# Mutational analysis of a minibinder against an IS200-like transposase domain

The target is a bacterial protein containing a transposase IS200-like domain. Its binding site spans the face of several β-strands and the loops around them. The binder is a helical miniprotein of 74 residues.

Target sequence: MKKQALNTLHHSVFNIHYHLVLMTKYRRLCITPEVAAYLESQYKRLLETWDCKLLECNGEPDHLHLLISANPKIQPSKMVNSLKTATSRLVRKEFSEHLGRFYWKPVFYSRSYCLVSCGGAPLDIVKQYLDQQEGFD

Starting binder sequence: MTREEKYKKFMENARKGAKEGLKDYNSPAAERAYELAEELAEKIFKNYDLNEEDVENGEVVVKVFAKKYLKQLQ

The predicted pose of the binder on its target:
Amino acid sequence: MKKQALNTLHHSVFNIHYHLVLMTKYRRLCITPEVAAYLESQYKRLLETWDCKLLECNGEPDHLHLLISANPKIQPSKMVNSLKTATSRLVRKEFSEHLGRFYWKPVFYSRSYCLVSCGGAPLDIVKQYLDQQEGFD
Amino acid sequence: MTREEKYKKFMENARKGAKEGLKDYNSPAAERAYELAEELAEKIFKNYDLNEEDVENGEVVVKVFAKKYLKQLQ
């Protein structure tokens, strides 16, 4: 019966690629090579819990650019919020002395981020300046 | 800031970011990437209510995407 084939087709056609731009709070130049390597390893691990895969992670001292292959069933803003919340806590713990030179409060990321789908037209989905609570604890 | 002031500042920052992202390239692809980056900036401003942090961060966002557009066009 063709219903099983249709279900299989839906499961087999589902890499949505996202570009995610994350920026440091106040654009502080605090992302050293060591911080970036640590964050990349945590992004890889955490994205897998969302059934997503980190394809690229690049950046400069004030931002990171992630290329993410995402399961289309996820809610992108929930995935990004979870990722930011978890990695803010992890990086602030791992690099507490270093980051203490830049921040007096328990913060790491700017509230805004940019998330753009690569799977559709170039102007498809821009979810970029999400107004977030201080969930970076 | 008024909306008009935010637009002016955001587009100034976005253009700065696009120029920085494309500074080492002088090609038709780079010119097209700049145009796409400006189009992205306009769409962002039109579709989102930006606060002052967002206006400043437009530089980074547009720099990243200008570079991405260039890679796609080459």

All structures and effects on binding are computed, and none has been measured.

In the starting design, binder helix 3 lies across target strand residues including His19, Val21, Met23 and Cys114, while helix 2 and the following loop meet the target loop from Leu123 to Tyr129. Each variant is compared with the baseline, meaning the best design up to that point.

## 1. K43T + K68V + Q72E

Binder Lys43 in helix 2 initially rests against target Leu123. In helix 3, Lys68 touches target His19, and Gln72 has no consistent partner. The variant outperforms the starting design in silico by a wide margin and becomes the baseline.

Val68 keeps the His19 contact, while Thr43 and Glu72 make no lasting contact with the target. Binder Asn57 also gains packing against target Arg27, and binder Val61 against target Tyr129. A compact valine may suit the histidine ring better than a flexible lysine, but the gain cannot be assigned to any one mutation.

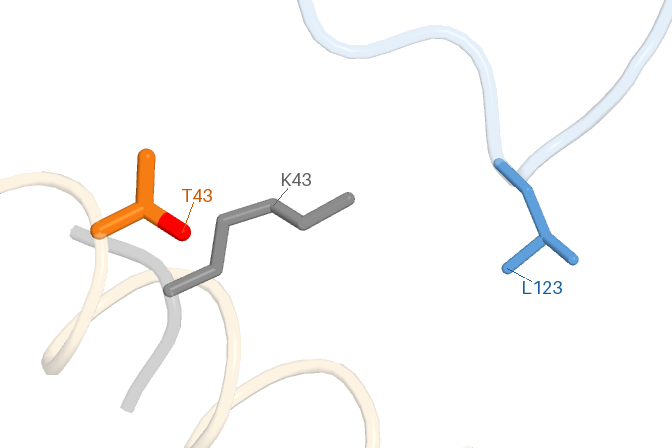
K43T is shown near target Leu123, with the old side chain in gray, the new one in orange and the target in blue. Dashes in these pictures mark polar contacts in a single prediction; some don't hold up in repeat predictions, and the text doesn't count them.

## 2. Y48W + N57L + E72V

Binder Tyr48 lies along target residues Lys127 to Leu130 and hydrogen-bonds to the Lys127 backbone. Binder Asn57 touches target Met23 and Arg27 and bonds to Ser110, while Glu72 has no stable partner. Together these mutations rank far worse, and the baseline stands.

The binder shifts position. Trp48 retains target Gln128, Tyr129 and Leu130, Leu57 retains only Met23, and Val72 reaches target Pro122 and Leu123. The added nonpolar contact may not repay the lost hydrogen bonds, although the individual effects are unresolved.

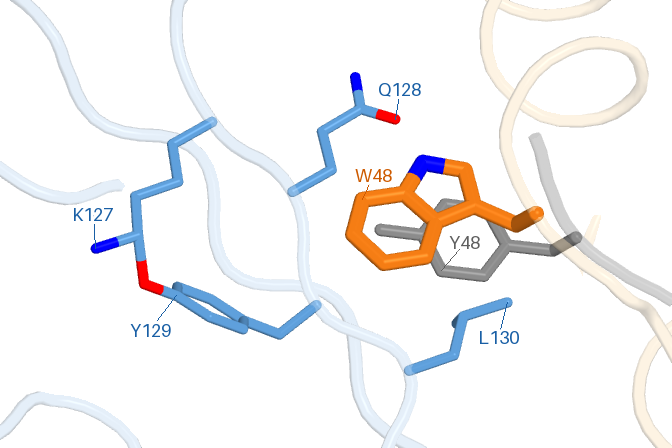
Y48W is shown with target Lys127, Gln128, Tyr129 and Leu130.

## 3. L50M

Leu50, in the binder loop before helix 3, leans on target Tyr129. With methionine here the ranking is essentially unchanged, so leucine stays.

Met50 only grazes target Leu130. Binder Asn57 gains a hydrogen bond to target Ser112 but leaves Arg27, and binder Val61 loses Tyr129. These changes may roughly offset one another.

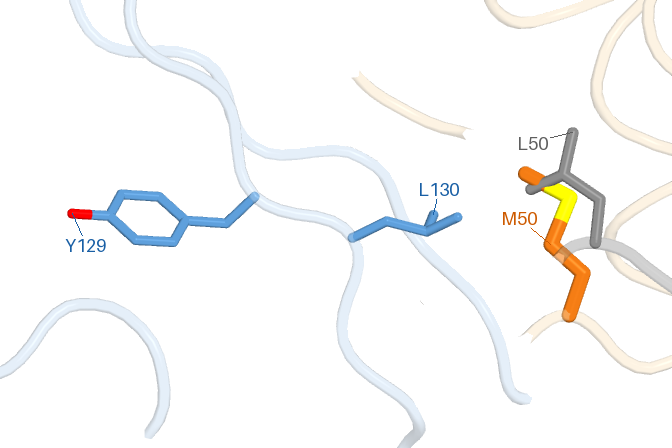
L50M appears beside target Tyr129 and Leu130.

## 4. L73V

Leu73 sits near the end of binder helix 3, without persistent target contact. The variant is predicted to bind much more weakly and is discarded.

Val73 does not engage the target either. Elsewhere, binder Tyr48 loses target Lys127 and binder Phe65 loses target His19, although new polar contacts form with target Arg111 and Ser112. The effect is presumably indirect: β-branched valine is less favorable in helices than leucine and may disturb the binder's own packing.

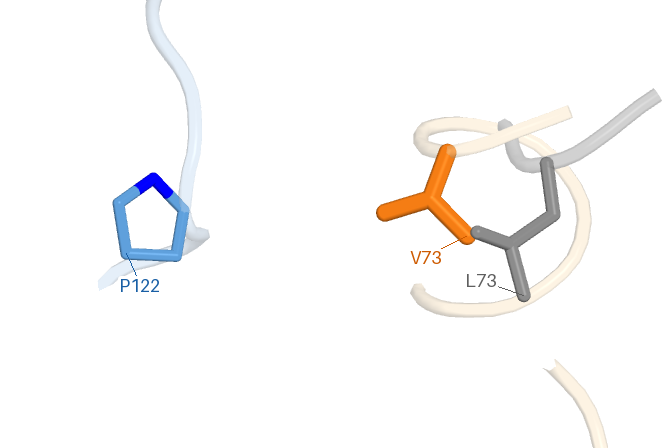
L73V is drawn with target Pro122.

## 5. F65N

Phe65 in binder helix 3 covers a strand patch formed by target His19, Val21, Cys114 and Val116. The modelled interface deteriorates sharply with asparagine, and Phe65 is retained.

The variant cannot be placed reliably on the target. A small polar amide is probably a poor substitute for an aromatic ring over this largely nonpolar surface.

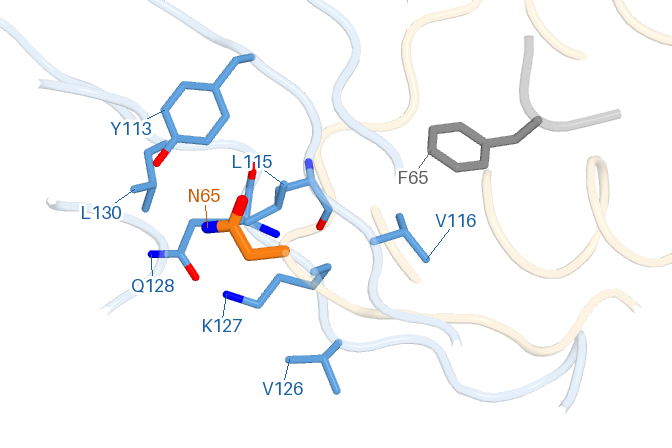
F65N is overlaid on the earlier design's pose, with target residues including Tyr113, Leu115 and Val116.

## 6. G58Y

Gly58 in binder helix 3 makes marginal contact with target Tyr129. The tyrosine variant underperforms heavily in silico and is set aside.

Despite its size, Tyr58 finds no stable target contact, and binder Val61 loses its packing against Tyr129. There may be too little room for a large ring where the helix approaches this loop.

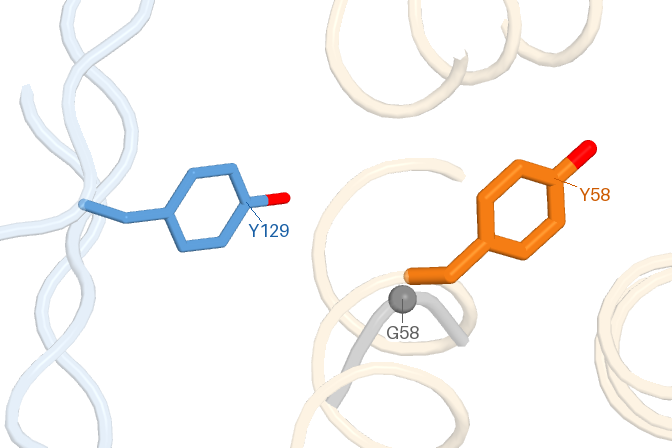
G58Y is shown next to target Tyr129.

## 7. Y48F

This mutation removes the hydroxyl from binder Tyr48, which bonds to the target Lys127 backbone and packs along Lys127 to Leu130. The variant ranks about level with the baseline and is not carried forward.

Phe48 still touches target Lys127 and Tyr129, without the hydrogen bond. In this background, the aromatic ring appears to supply most of what the position contributes.

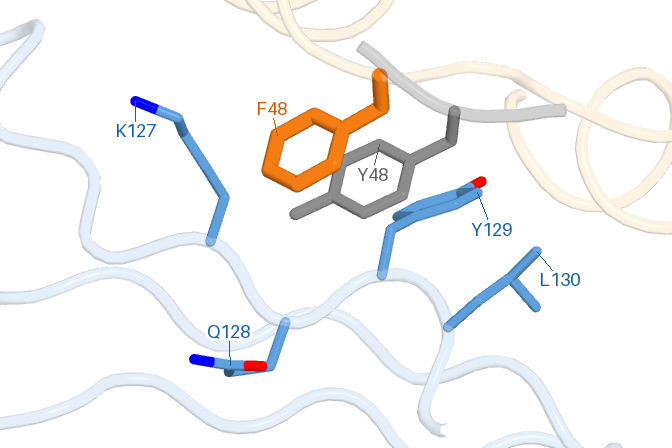
Y48F is displayed against target Lys127, Gln128, Tyr129 and Leu130.

## 8. Y69W

Tyr69, late in binder helix 3, only brushes target Pro122 and Ile125. The tryptophan variant is predicted to bind more tightly and becomes the new baseline.

Trp69 packs against Ile125, plausibly because the larger indole spans a gap that tyrosine leaves open. Farther away, the backbone of binder Asp49 gains a hydrogen bond to target Arg111, and binder Glu53 settles against target Lys25 and Tyr26. Binder Tyr48 loses its packing on target Lys127, and binder Lys71 its salt bridge to target Glu56.

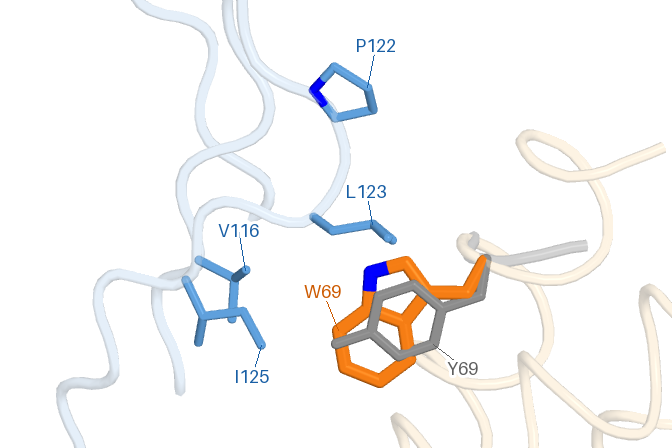
Y69W is shown among target Val116, Pro122, Leu123 and Ile125.

## 9. I44N

Ile44 in binder helix 2 sits against target Tyr129. Asparagine at this position ranks far worse, leaving the baseline in place.

No dependable binding arrangement emerges. Isoleucine likely provides a nonpolar seat for the tyrosine ring and may also support the binder's core, roles that a polar amide would fill poorly.

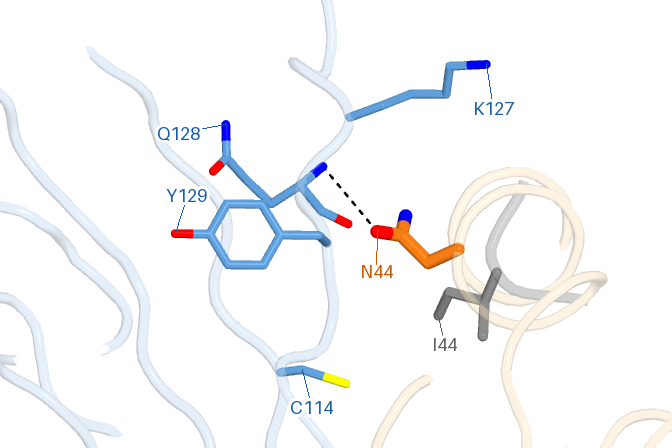
I44N appears with target Cys114, Lys127, Gln128 and Tyr129.

## 10. N57F

Asn57 in binder helix 3 contacts target Met23 and Arg27 and hydrogen-bonds to Ser110 and Ser112. The variant underperforms in silico, so asparagine is kept.

Phe57 spreads over target Met23, Ser112, Tyr113 and Cys114, but the serine hydrogen bonds disappear. Nearby contacts also rearrange, with binder Glu56 trading a backbone hydrogen bond to target Arg27 for a salt bridge. The polar edge of the site seems better served by an amide than by extra nonpolar surface.

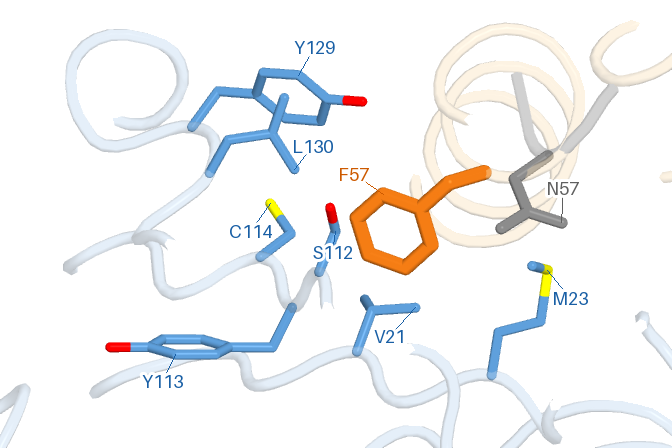
N57F is drawn with target residues including Met23, Ser112, Tyr113 and Cys114.

## 11. L40F

Leu40 in binder helix 2 contacts target Lys127. Predicted binding is about the same with phenylalanine, and the baseline is unchanged.

The binder repositions, bringing Phe40 onto target Val116, while binder Asp49 loses target Arg111 and binder Glu53 loses its packing on target Tyr26. The new hydrophobic contact may balance those losses.

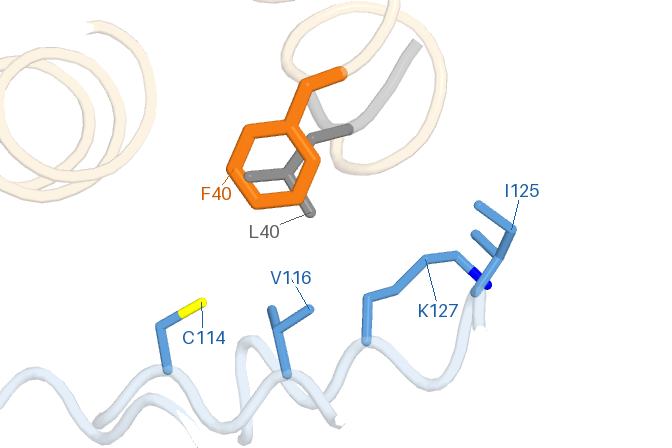
L40F is shown with target Cys114, Val116, Ile125 and Lys127.

## 12. T43D + N51Q + V68Q

Binder Thr43 lightly touches target Lys127, Asn51 in the binder loop rests on target Arg111, and binder Val68 meets target His19. The modelled interface deteriorates, and none of these mutations is kept.

Each new residue has the same partner as its predecessor, so the contacts do not explain the decline. A polar glutamine may cover His19 less well than valine, but this variant does not isolate that effect.

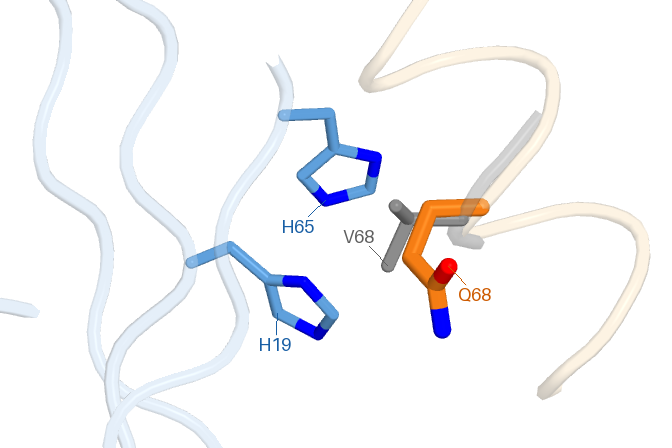
V68Q appears alongside target His19 and His65.

## 13. L40W + N57V + K67N

In the baseline, binder Leu40 meets target Lys127, and binder Lys67 skims target Glu60. Binder Asn57 contacts target Met23, Arg27, Ser110 and Ser112. This combination is predicted to bind far more weakly and is dropped.

In a shifted pose, Trp40 reaches target Cys114 and Ile125, Val57 keeps only Met23, and Asn67 has no regular partner. Binder Tyr48 also separates from target Tyr129. Loss of the serine bonds at position 57 echoes N57F, though the bulk of Trp40 or the removal of Lys67 could also contribute.

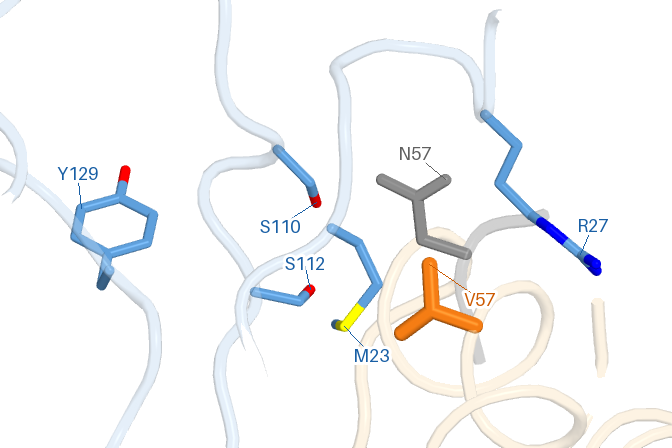
N57V is displayed with target Met23, Arg27, Ser110, Ser112 and Tyr129.

## 14. Y48F + D54F + V60E

Binder Tyr48 now bonds to the target backbone at Lys127 and Tyr129. Binder Asp54 forms a salt bridge with target Arg111 and a hydrogen bond with Ser112, while binder Val60 nestles among target Met23, Arg27 and His63. The variant ranks far worse and is rejected.

Its position on the target is too uncertain to assign contacts. Because Y48F alone is neutral on an earlier baseline, suspicion falls on the other mutations: D54F removes a charge pair, and V60E puts a charge into a packed position.

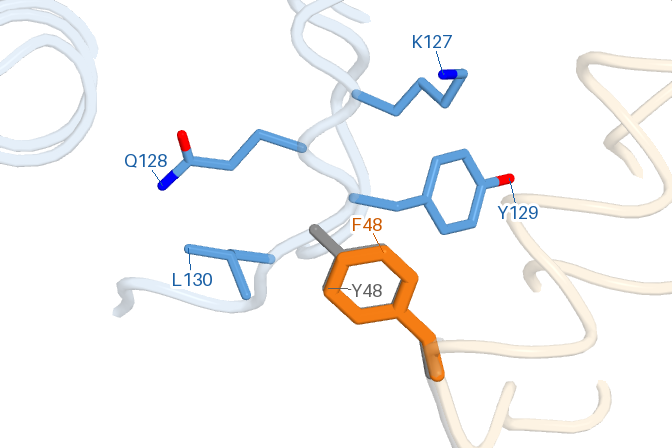
Y48F is superimposed on the earlier design's pose, beside target Lys127, Gln128, Tyr129 and Leu130.

## 15. E72I

Glu72, toward the end of binder helix 3, makes only glancing contact with target His19. Isoleucine underperforms by a large margin in silico, and glutamate remains.

Ile72 has no sustained target contact, and the distant bond from binder Asp49 to target Arg111 and packing of binder Glu53 on target Tyr26 are lost. Local contacts offer little explanation. The position may be solvent-exposed and better suited to a charged, helix-favoring residue.

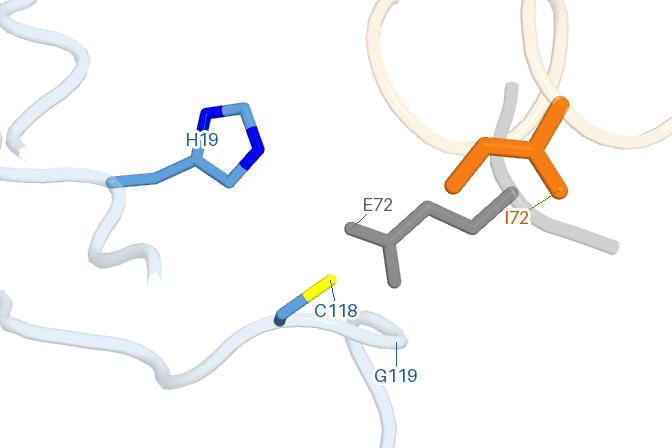
E72I is shown near target His19, Cys118 and Gly119.

## 16. V60Q

Val60 in binder helix 3 fits against target Met23, Arg27 and His63. Predicted binding is much weaker with glutamine, so the mutation is not adopted.

Gln60 keeps Arg27 and His63 and adds a hydrogen bond to target Asp62, but loses Met23. Packing of binder Tyr48 on target Tyr129 and of binder Asn57 on Arg27 also disappears. The new hydrogen bond apparently cannot replace a compact nonpolar fit, which is consistent with the variant containing V60E.

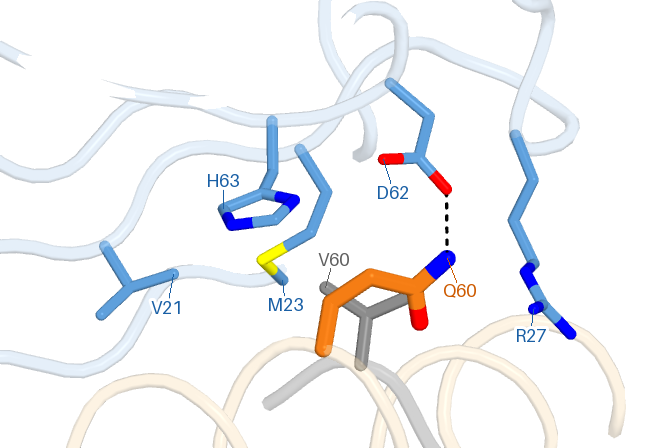
V60Q is drawn among target Val21, Met23, Arg27, Asp62 and His63.

## 17. L40Q

This mutation places an amide at binder position 40, where leucine touches target Lys127. The modelled interface deteriorates severely, and Leu40 stays.

The prediction yields no trustworthy placement of the binder. Since phenylalanine is tolerated here, hydrophobic character seems more important than exact shape, perhaps because it stabilizes the packing of helix 2.

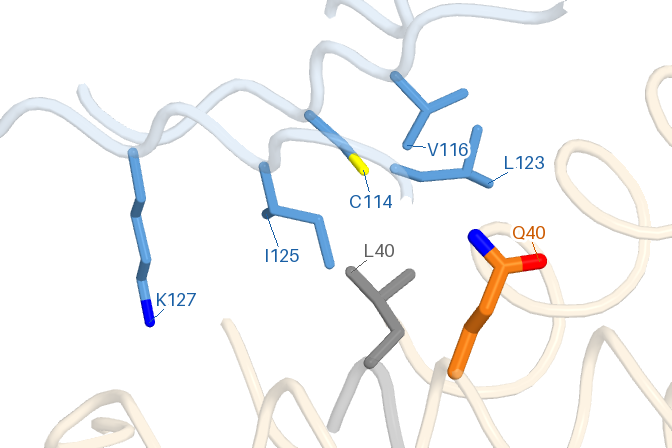
L40Q appears with target Cys114, Val116, Leu123, Ile125 and Lys127.

## 18. T43K + Y48F + V64I

Binder Thr43 grazes target Lys127, and binder Tyr48 bonds to and packs along the same target loop. Val64 in binder helix 3 sits on target Val21 and His65. The variant ranks far worse than the baseline and is not retained.

Lys43 has no stable partner, Phe48 touches target Lys127 and Gln128 without hydrogen bonds, and Ile64 adds target His63 to the valine's contacts. Crowding at position 64, the restored lysine or a looser hold on the loop could each be responsible.

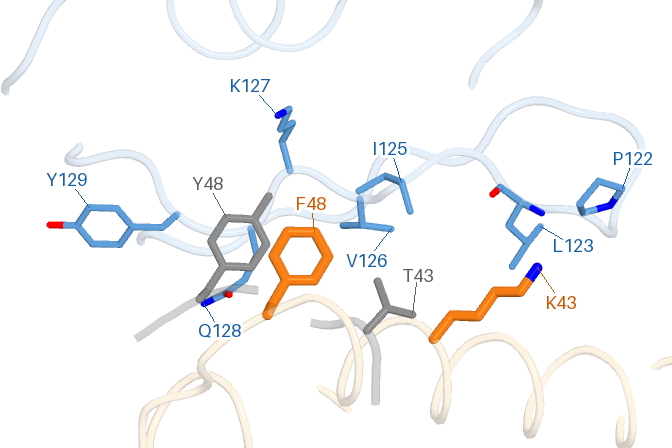
Y48F and T43K are shown with target loop residues including Leu123, Lys127, Gln128 and Tyr129.

## The final design and what the target favors

The best design is variant 8, which carries K43T + K68V + Y69W + Q72E. It ranks far better than the starting design, and its interface is predicted with confidence.

Final binder sequence: MTREEKYKKFMENARKGAKEGLKDYNSPAAERAYELAEELAETIFKNYDLNEEDVENGEVVVKVFAKVWLKELQ

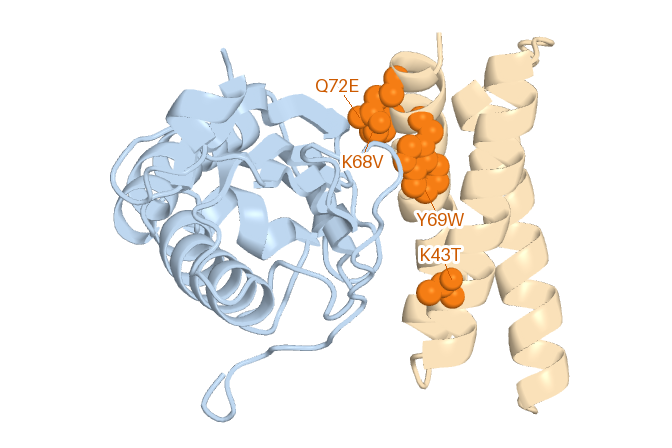
The final complex is shown with the target in pale blue, the binder in pale orange and the side chains that differ from the start as orange spheres.

The predictions favor a helix that presents a nonpolar face to the target strands. Binder Val60 and Val61 cover target Met23, binder Val64 and Val68 meet target Val21 and His19 respectively, and binder Phe65 supplies an aromatic ring over target His19, Val21, Cys114 and Val116. Tryptophan at binder position 69 extends this face to target Ile125 and is the only improvement traced to a single mutation.

Along the target loop from Lys127 to Leu130, the predictions favor hydrophobic residues at binder positions 40 and 44, with tyrosine at 48, where phenylalanine alone is also tolerated. At the polar edge, they favor binder Asn57 facing target Ser110 and Ser112. The final model also pairs binder Glu53, Asp54 and Lys63 with target Lys25, Arg111 and Glu60, although these salt bridges are not tested individually.

The substitutions to avoid, on these predictions, are polar residues at binder positions 40, 44, 60 and 65, a nonpolar replacement for Asn57, a bulky ring at 58, and β-branched residues at 72 and 73, where the helix appears to matter despite making little contact with the target.